Engineer: The target is a MarR family winged helix-turn-helix transcriptional regulator from Actinomycetes: MEDPVEDDFVQDSVQRDQSNEYDEEMTLLVDAVFRLERAVARIGAMRLQPWRMTLSGYAAMRVIERRPNLSLAQLSRRCFVKPQTMTRIVANLSDAGYIKRTVSPGNERAMSLTLTARGRDVLHEMDSEVLKINETLSENLPGGDRARLIGLLHDSAVAVEREIASFE

The starting binder is a nanobody: QVQLQESGGGLVQPGGSLRLSCTASESILDLLTIGWYRQISGKERELVARILIEVDVTDYSDSVKGRFTITRDNTKNTVYLQMNSLKRGDTAVYYCNAHLFDDDKFEEIWGQGTQVTVSS

Modelled complex:
């Protein structure tokens, strides 16, 4: 029932200083982001199962709809996945008939990805299920603060992206 | 390189309205975000309102909700900030701001700023 970990924890906490409280608080933030990402990925796979789609695949289709001239590397960064993963996603979307490759006018080395008519229809069908995920994510937010939460998450993602770029 | 040009600032009485414009030199559909920050004298720049382009969501600071509205005209590459029920505390330099990827690098672009003065 009671376990001896509490005694060890009490001894450790007596020796902690303010830098340990800061480190623990920052660890909680990373953990919270990780737990939320995993939960969202799971519910996304469940809700998008009729199309055998993941949220990453859905996000890629959404980005392609708006920006057909992106390179694979640019697409992977905007979707926050590794280039290898994006290659697999693009292959799967192409095999399903949702996207096609075209050569960009005026740039022989560029390839454009565009949605097919079927891909656009499927994307819009999936939109209603993704909206339900967004409603669940925001159901406990007071006063419809969904937009504010999205903005705060954007700001955090930007800070991380800047640090990633600095390792180049 | 994307450039941002603001206009529409000026002097207005309390309770009045102004509309700011920000025109991008390239398509705003290629941006991650576009909107306004302001710098009240003696303070740091603070978010006023922005559009997160990919998700088509507007994000407002609490101090302007219900009074300010951000909108866009994609064909003119322009965003607008309609400022209603202006207060003396809204006096600031308003800066257009955008986030984007350029050559796979994250970039932040600022306009030159436009003064808004609320005074009787």

Where do they meet?

Analyst: At a mostly helical, arginine-rich site. Numbering runs sequentially along each chain, without an antibody scheme. The binder's Thr33, Leu52 and His99 surround target His154, while binder Glu54, Asp59 and Glu108 pair with target Arg67, Arg148 and Arg162. All structures and binding outcomes here are predictions from a modelled interface, not measurements.

Engineer: Call the best design so far the template. The first round makes E54D in CDR2 and H99E in CDR3. What happens?

Analyst: The modelled interface improves, and both changes enter the template. Position 54 trades its salt bridge to target Arg67 for one to Arg78, adding a backbone hydrogen bond to Arg66. Glu99 keeps the hydrogen bond to target His154 but sits near the like-charged Asp155, and binder Glu108 loses its salt bridge. Neither change can be credited alone.

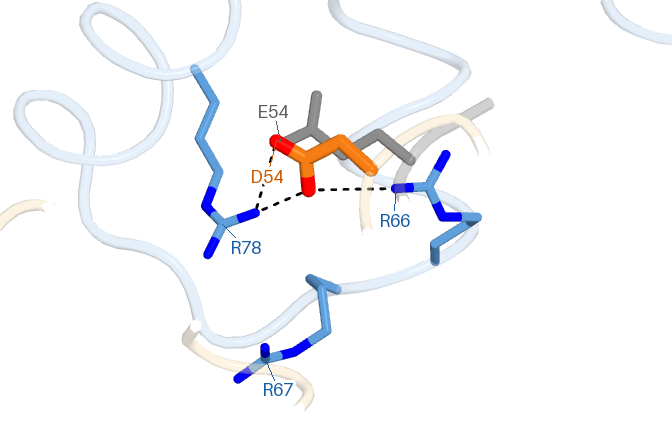
E54D beside target Arg66, Arg67 and Arg78, with the old side chain gray, the new one orange and target residues blue. The close-ups each come from a single predicted structure, whose polar contacts are dashed; some don't hold up in repeat predictions, and the text doesn't count them.

Engineer: What does L52D do in CDR2?

Analyst: It is expected to hurt badly. Leu52 rests against target Ile150 and His154, and with aspartate the binder cannot be placed reliably. A short, charged side chain probably suits that nonpolar contact poorly.

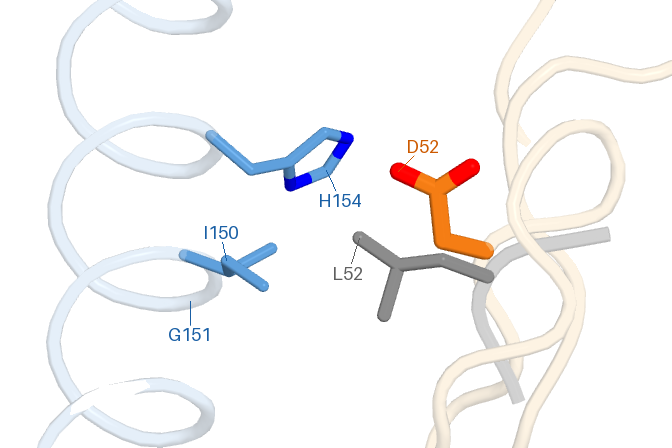
L52D with target Ile150, Gly151 and His154.

Engineer: And L31H in CDR1, together with D54L?

Analyst: The modelled interface deteriorates sharply, leaving no trustworthy pose. Binder Leu31 only grazes target Arg78, whereas Asp54 forms a salt bridge with it that leucine cannot make. That loss may matter, but so may the histidine.

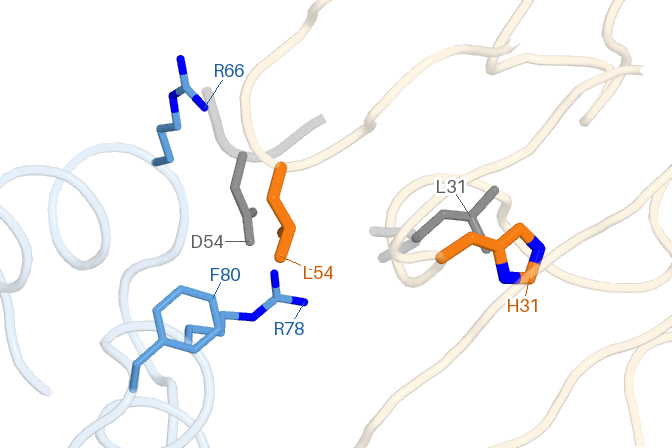
D54L and L31H with target Arg66, Arg78 and Phe80.

Engineer: How about D54H with F101Y in CDR3?

Analyst: This pair is expected to hurt greatly. His54 gives up the salt bridge to target Arg78 and hardly reaches Arg66. Tyr101 loses phenylalanine's packing against target Arg77, and binder Asp30 loses its backbone hydrogen bond to Arg78. All three loops seem to loosen around these arginines.

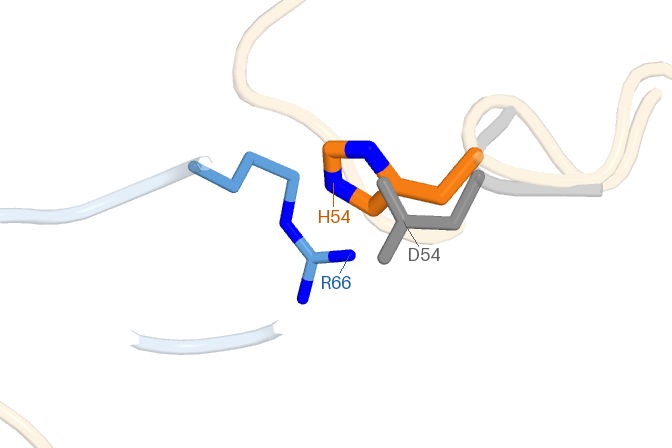
D54H near target Arg66, with the old binder overlaid on the new pose.

Engineer: The next round combines L52Y and D59I, both in CDR2.

Analyst: The modelled interface deteriorates severely. Tyr52 hydrogen-bonds to target Asp155 and the Gly151 backbone but leaves Ile150, while Ile59 cannot keep the salt bridge to target Arg148. Binder Thr33, Arg50 and Glu99 also lose contacts with target His154 or Gly151, so the tyrosine may gain its bonds by displacing its neighbours.

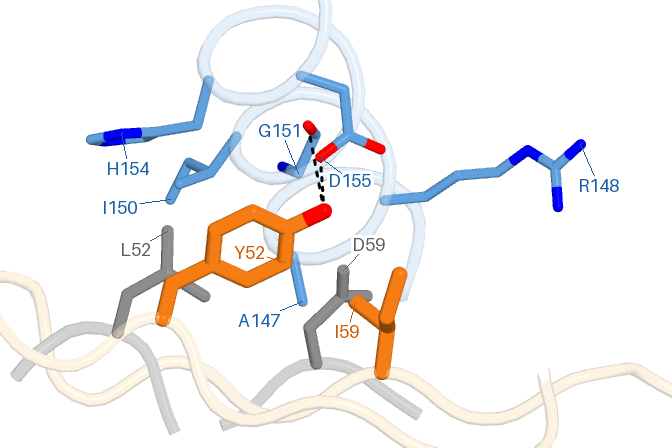
L52Y and D59I with target Arg148, Ile150, Gly151, His154 and Asp155.

Engineer: What about L31Y alone?

Analyst: It is expected to hurt a great deal. Leucine's faint touch on target Arg78 gives way to no lasting contact. Farther off, binder Asp59 parts from target Arg148, and binder Phe101 from target Arg77. Perhaps Leu31 shapes its loop, since its own contact explains little.

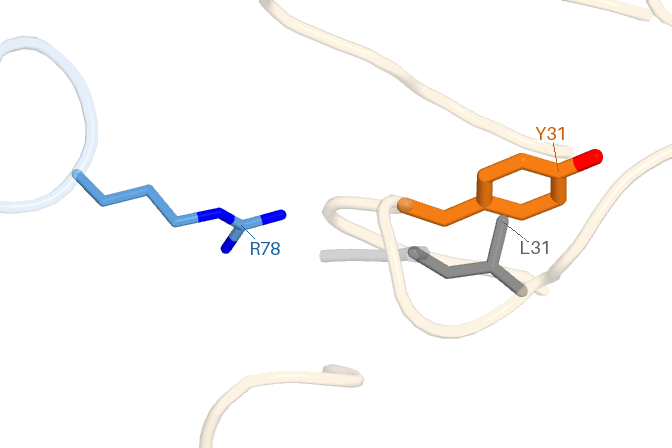
L31Y beside target Arg78.

Engineer: Then I53R in CDR2, with F101Q?

Analyst: The modelled interface deteriorates markedly. Ile53's backbone hydrogen bond to target Arg66 goes. Arg53 bonds to the backbone of target Arg78 but brings like charges together, and binder Asp54 loses its salt bridge there. Gln101 only skims target Arg77. Repulsion and lost packing could both contribute, although binder Glu108 regains its salt bridge.

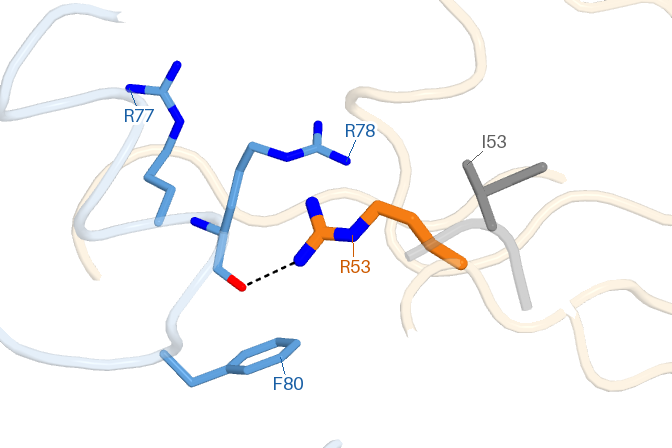
I53R with target Arg77, Arg78 and Phe80.

Engineer: What comes of L29R and L32Q in CDR1?

Analyst: They are expected to hurt heavily. Leu29 packs against and backbone-bonds to target Arg67, whereas Arg29 merely brushes Arg66. Gln32 loses leucine's light contact with target Arg78 and His154. The binder shifts, gaining CDR3 packing but breaking Asp54's salt bridge. These leucines may help seat CDR1.

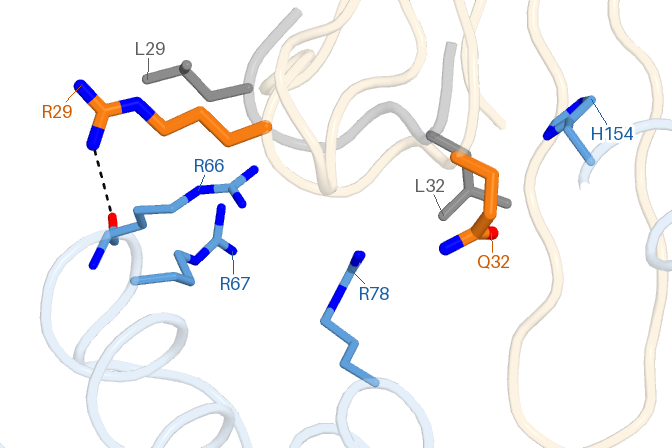
L29R and L32Q with target Arg66, Arg67, Arg78 and His154.

Engineer: And D54E with F106I in CDR3?

Analyst: The modelled interface holds about level, so the template stays. Glu54 keeps the salt bridge to target Arg78 and adds one to Arg67. Ile106, like phenylalanine, lies against target Val158, and it also reaches Phe80. Keeping an acid at one position and a hydrophobe at the other appears tolerable.

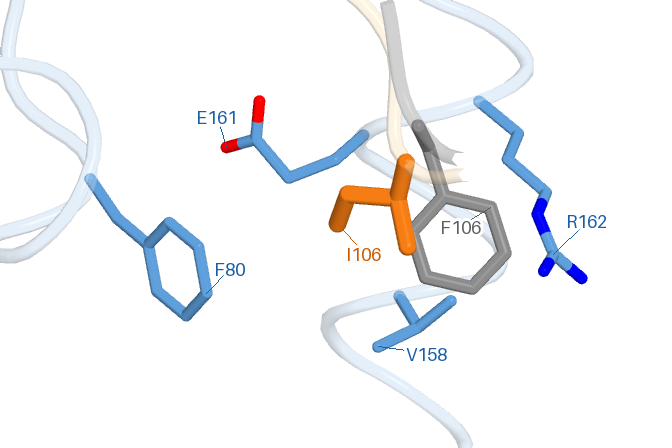
F106I with target Phe80, Val158, Glu161 and Arg162.

Engineer: How do T33I in CDR1 and V55T in CDR2 fare?

Analyst: They are expected to hurt severely, and no dependable pose emerges. In the template, Thr33 leans on target His154, and Val55 lightly touches target Arg66 and Ile150. The contacts do not reveal which change is responsible.

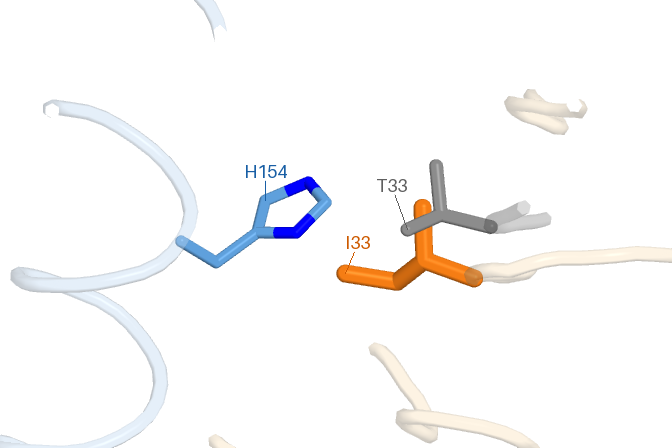
T33I beside target His154.

Engineer: What does D59V do by itself?

Analyst: The modelled interface deteriorates. The salt bridge to target Arg148 is replaced by glancing contacts with Ala147, Arg148 and Gly151. Because this change stands alone, it suggests that the charge pair is useful.

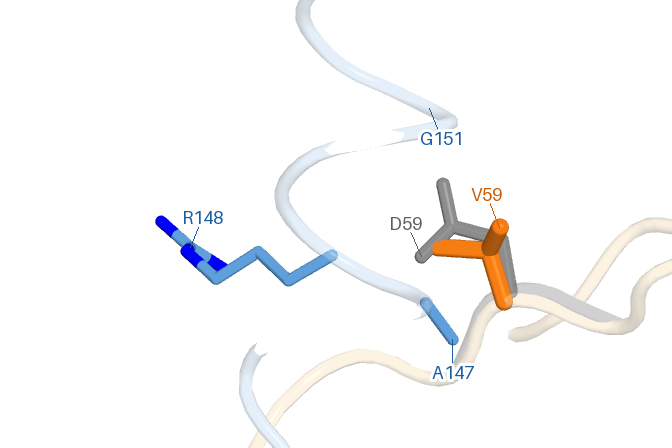
D59V with target Ala147, Arg148 and Gly151.

Engineer: And D59Y combined with E99T?

Analyst: That is expected to hurt badly, with the binder's placement left uncertain. It removes both the acid paired with target Arg148 and the one hydrogen-bonded to target His154. Either loss could contribute.

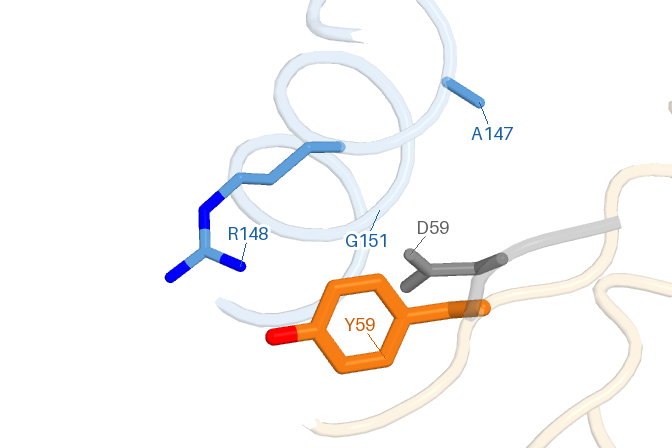
D59Y with target Ala147, Arg148 and Gly151.

Engineer: This round pairs L32V with D59W.

Analyst: The modelled interface deteriorates steeply, again without a credible pose. Valine shortens a side chain that scarcely reaches target Arg78 and His154, and tryptophan puts bulk where an acid meets target Arg148. Their effects cannot be separated.

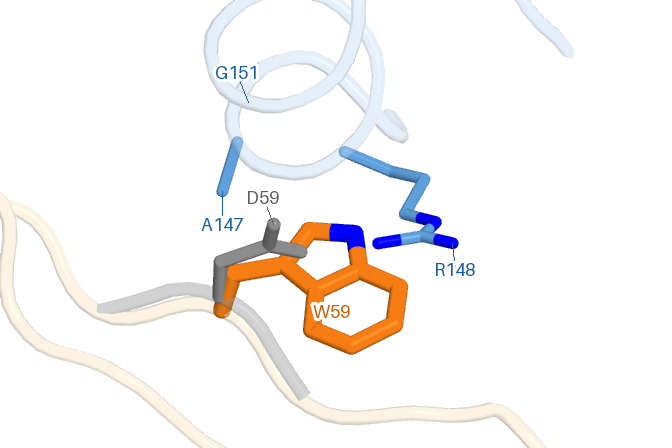
D59W near target Ala147, Arg148 and Gly151, with the variant overlaid on the earlier design's pose.

Engineer: What about D54S and F106N?

Analyst: Together they are expected to hurt. Ser54 lacks the salt bridge to target Arg78, and Asn106 exchanges packing against target Val158 and Arg162 for a hydrogen bond to Glu161. Binder Leu29, Asp30 and Asp59 lose polar contacts too. The new bond apparently cannot compensate.

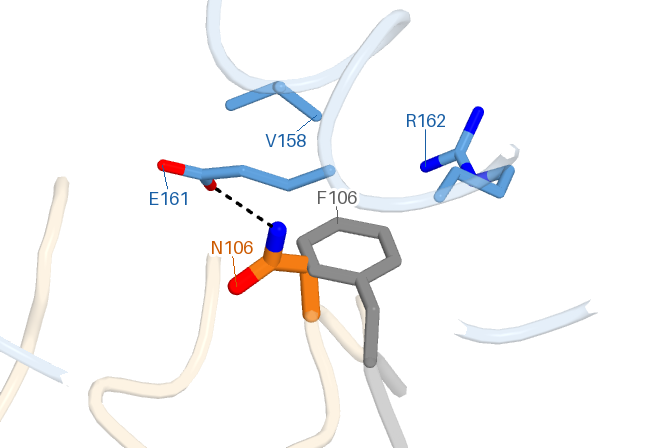
F106N with target Val158, Glu161 and Arg162.

Engineer: And L29F with D30T in CDR1?

Analyst: The modelled interface deteriorates greatly. Both original residues hold target Arg67, Asp30 through a salt bridge. Phe29 spreads across target Val63, Leu70 and nearby arginines, while Thr30 hydrogen-bonds to target Arg77. But the binder moves, taking its Thr33 off target His154 and its Leu52 off Ile150. The local gains seem to cost the central contacts.

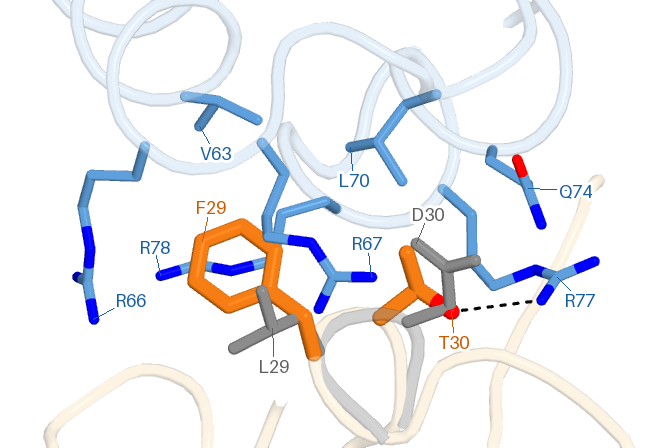
L29F and D30T near target Val63, Arg67, Leu70, Arg77 and Arg78, with the old binder overlaid on the new pose.

Engineer: What happens with L32G?

Analyst: It is expected to hurt considerably. Leucine's slight contact with target Arg78 and His154 disappears, the binder repositions, and its Leu29, Asp30 and Arg50 lose hydrogen bonds, despite gains in CDR3. Glycine may leave a gap or make the loop too flexible.

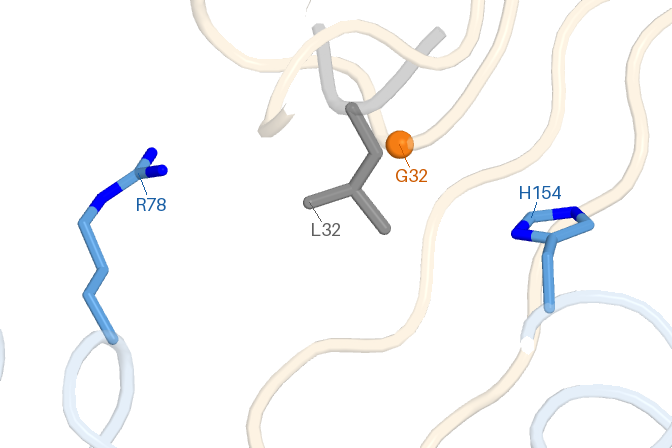
L32G with target Arg78 and His154.

Engineer: And D54Y on its own?

Analyst: The modelled interface deteriorates. Tyrosine lies against target Phe80 and His154, hydrogen-bonding to the latter, but gives up the Arg66 backbone bond and the Arg78 salt bridge. Aromatic packing seems an incomplete substitute for an acid here.

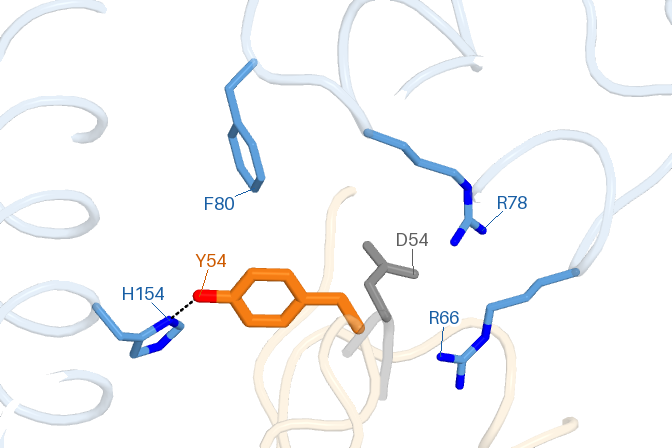
D54Y with target Arg66, Arg78, Phe80 and His154.

Engineer: What happens with L32F?

Analyst: It is expected to help, and it joins the template. Where leucine only grazes target Arg78 and His154, phenylalanine packs against both and against Arg77. The larger ring probably fills the space between them, which fits the poor results with glycine and, in paired changes, valine and glutamine.

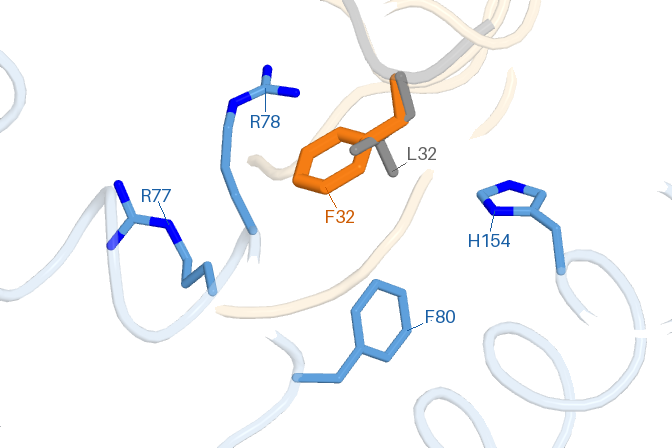
L32F with target Arg77, Arg78, Phe80 and His154.

Engineer: Which design is best overall?

Analyst: The one carrying L32F, E54D and H99E: QVQLQESGGGLVQPGGSLRLSCTASESILDLFTIGWYRQISGKERELVARILIDVDVTDYSDSVKGRFTITRDNTKNTVYLQMNSLKRGDTAVYYCNAELFDDDKFEEIWGQGTQVTVSS

Its modelled interface improves greatly on the start, though the prediction is only moderately confident.

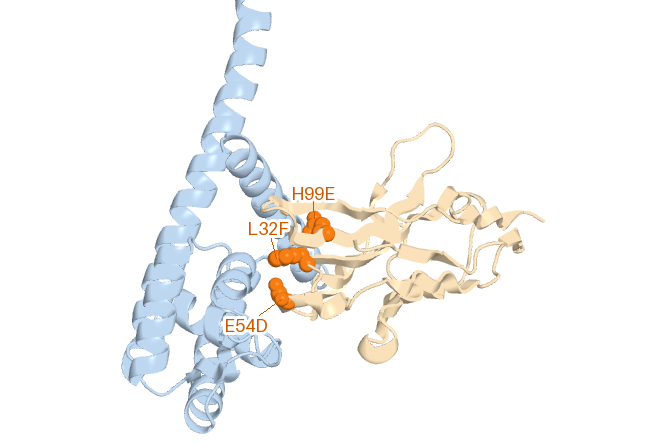
The whole final complex, with the target pale blue, the binder pale orange and the side chains of L32F, E54D and H99E as orange spheres.

Engineer: So what does this target want from a binder?

Analyst: The predictions favor acids facing its arginines and close packing around its His154. On the binder, that means aspartate or perhaps glutamate at 54 for target Arg78, aspartate at 59 for target Arg148, and phenylalanine at 32 to span target Arg77, Arg78 and His154. Binder Thr33, Leu52 and Glu99 complete the contact with His154, although the benefit of Glu99 is never isolated.

Around that core, the favored design keeps binder Arg50 paired with target Asp155, Phe101 against target Arg77, and a hydrophobic residue at 106 against target Val158. It also retains binder Leu29, Asp30 and Leu31, which make backbone hydrogen bonds with target Arg67 or Arg78.

The predictions argue against removing the acids at 54 and 59, putting aspartate at 52, placing tyrosine at 31 or shrinking 32. Less certainly, they disfavor positive charge beside the target's arginines. New contacts are not expected to help when they pull the binder away from those at the centre of the site.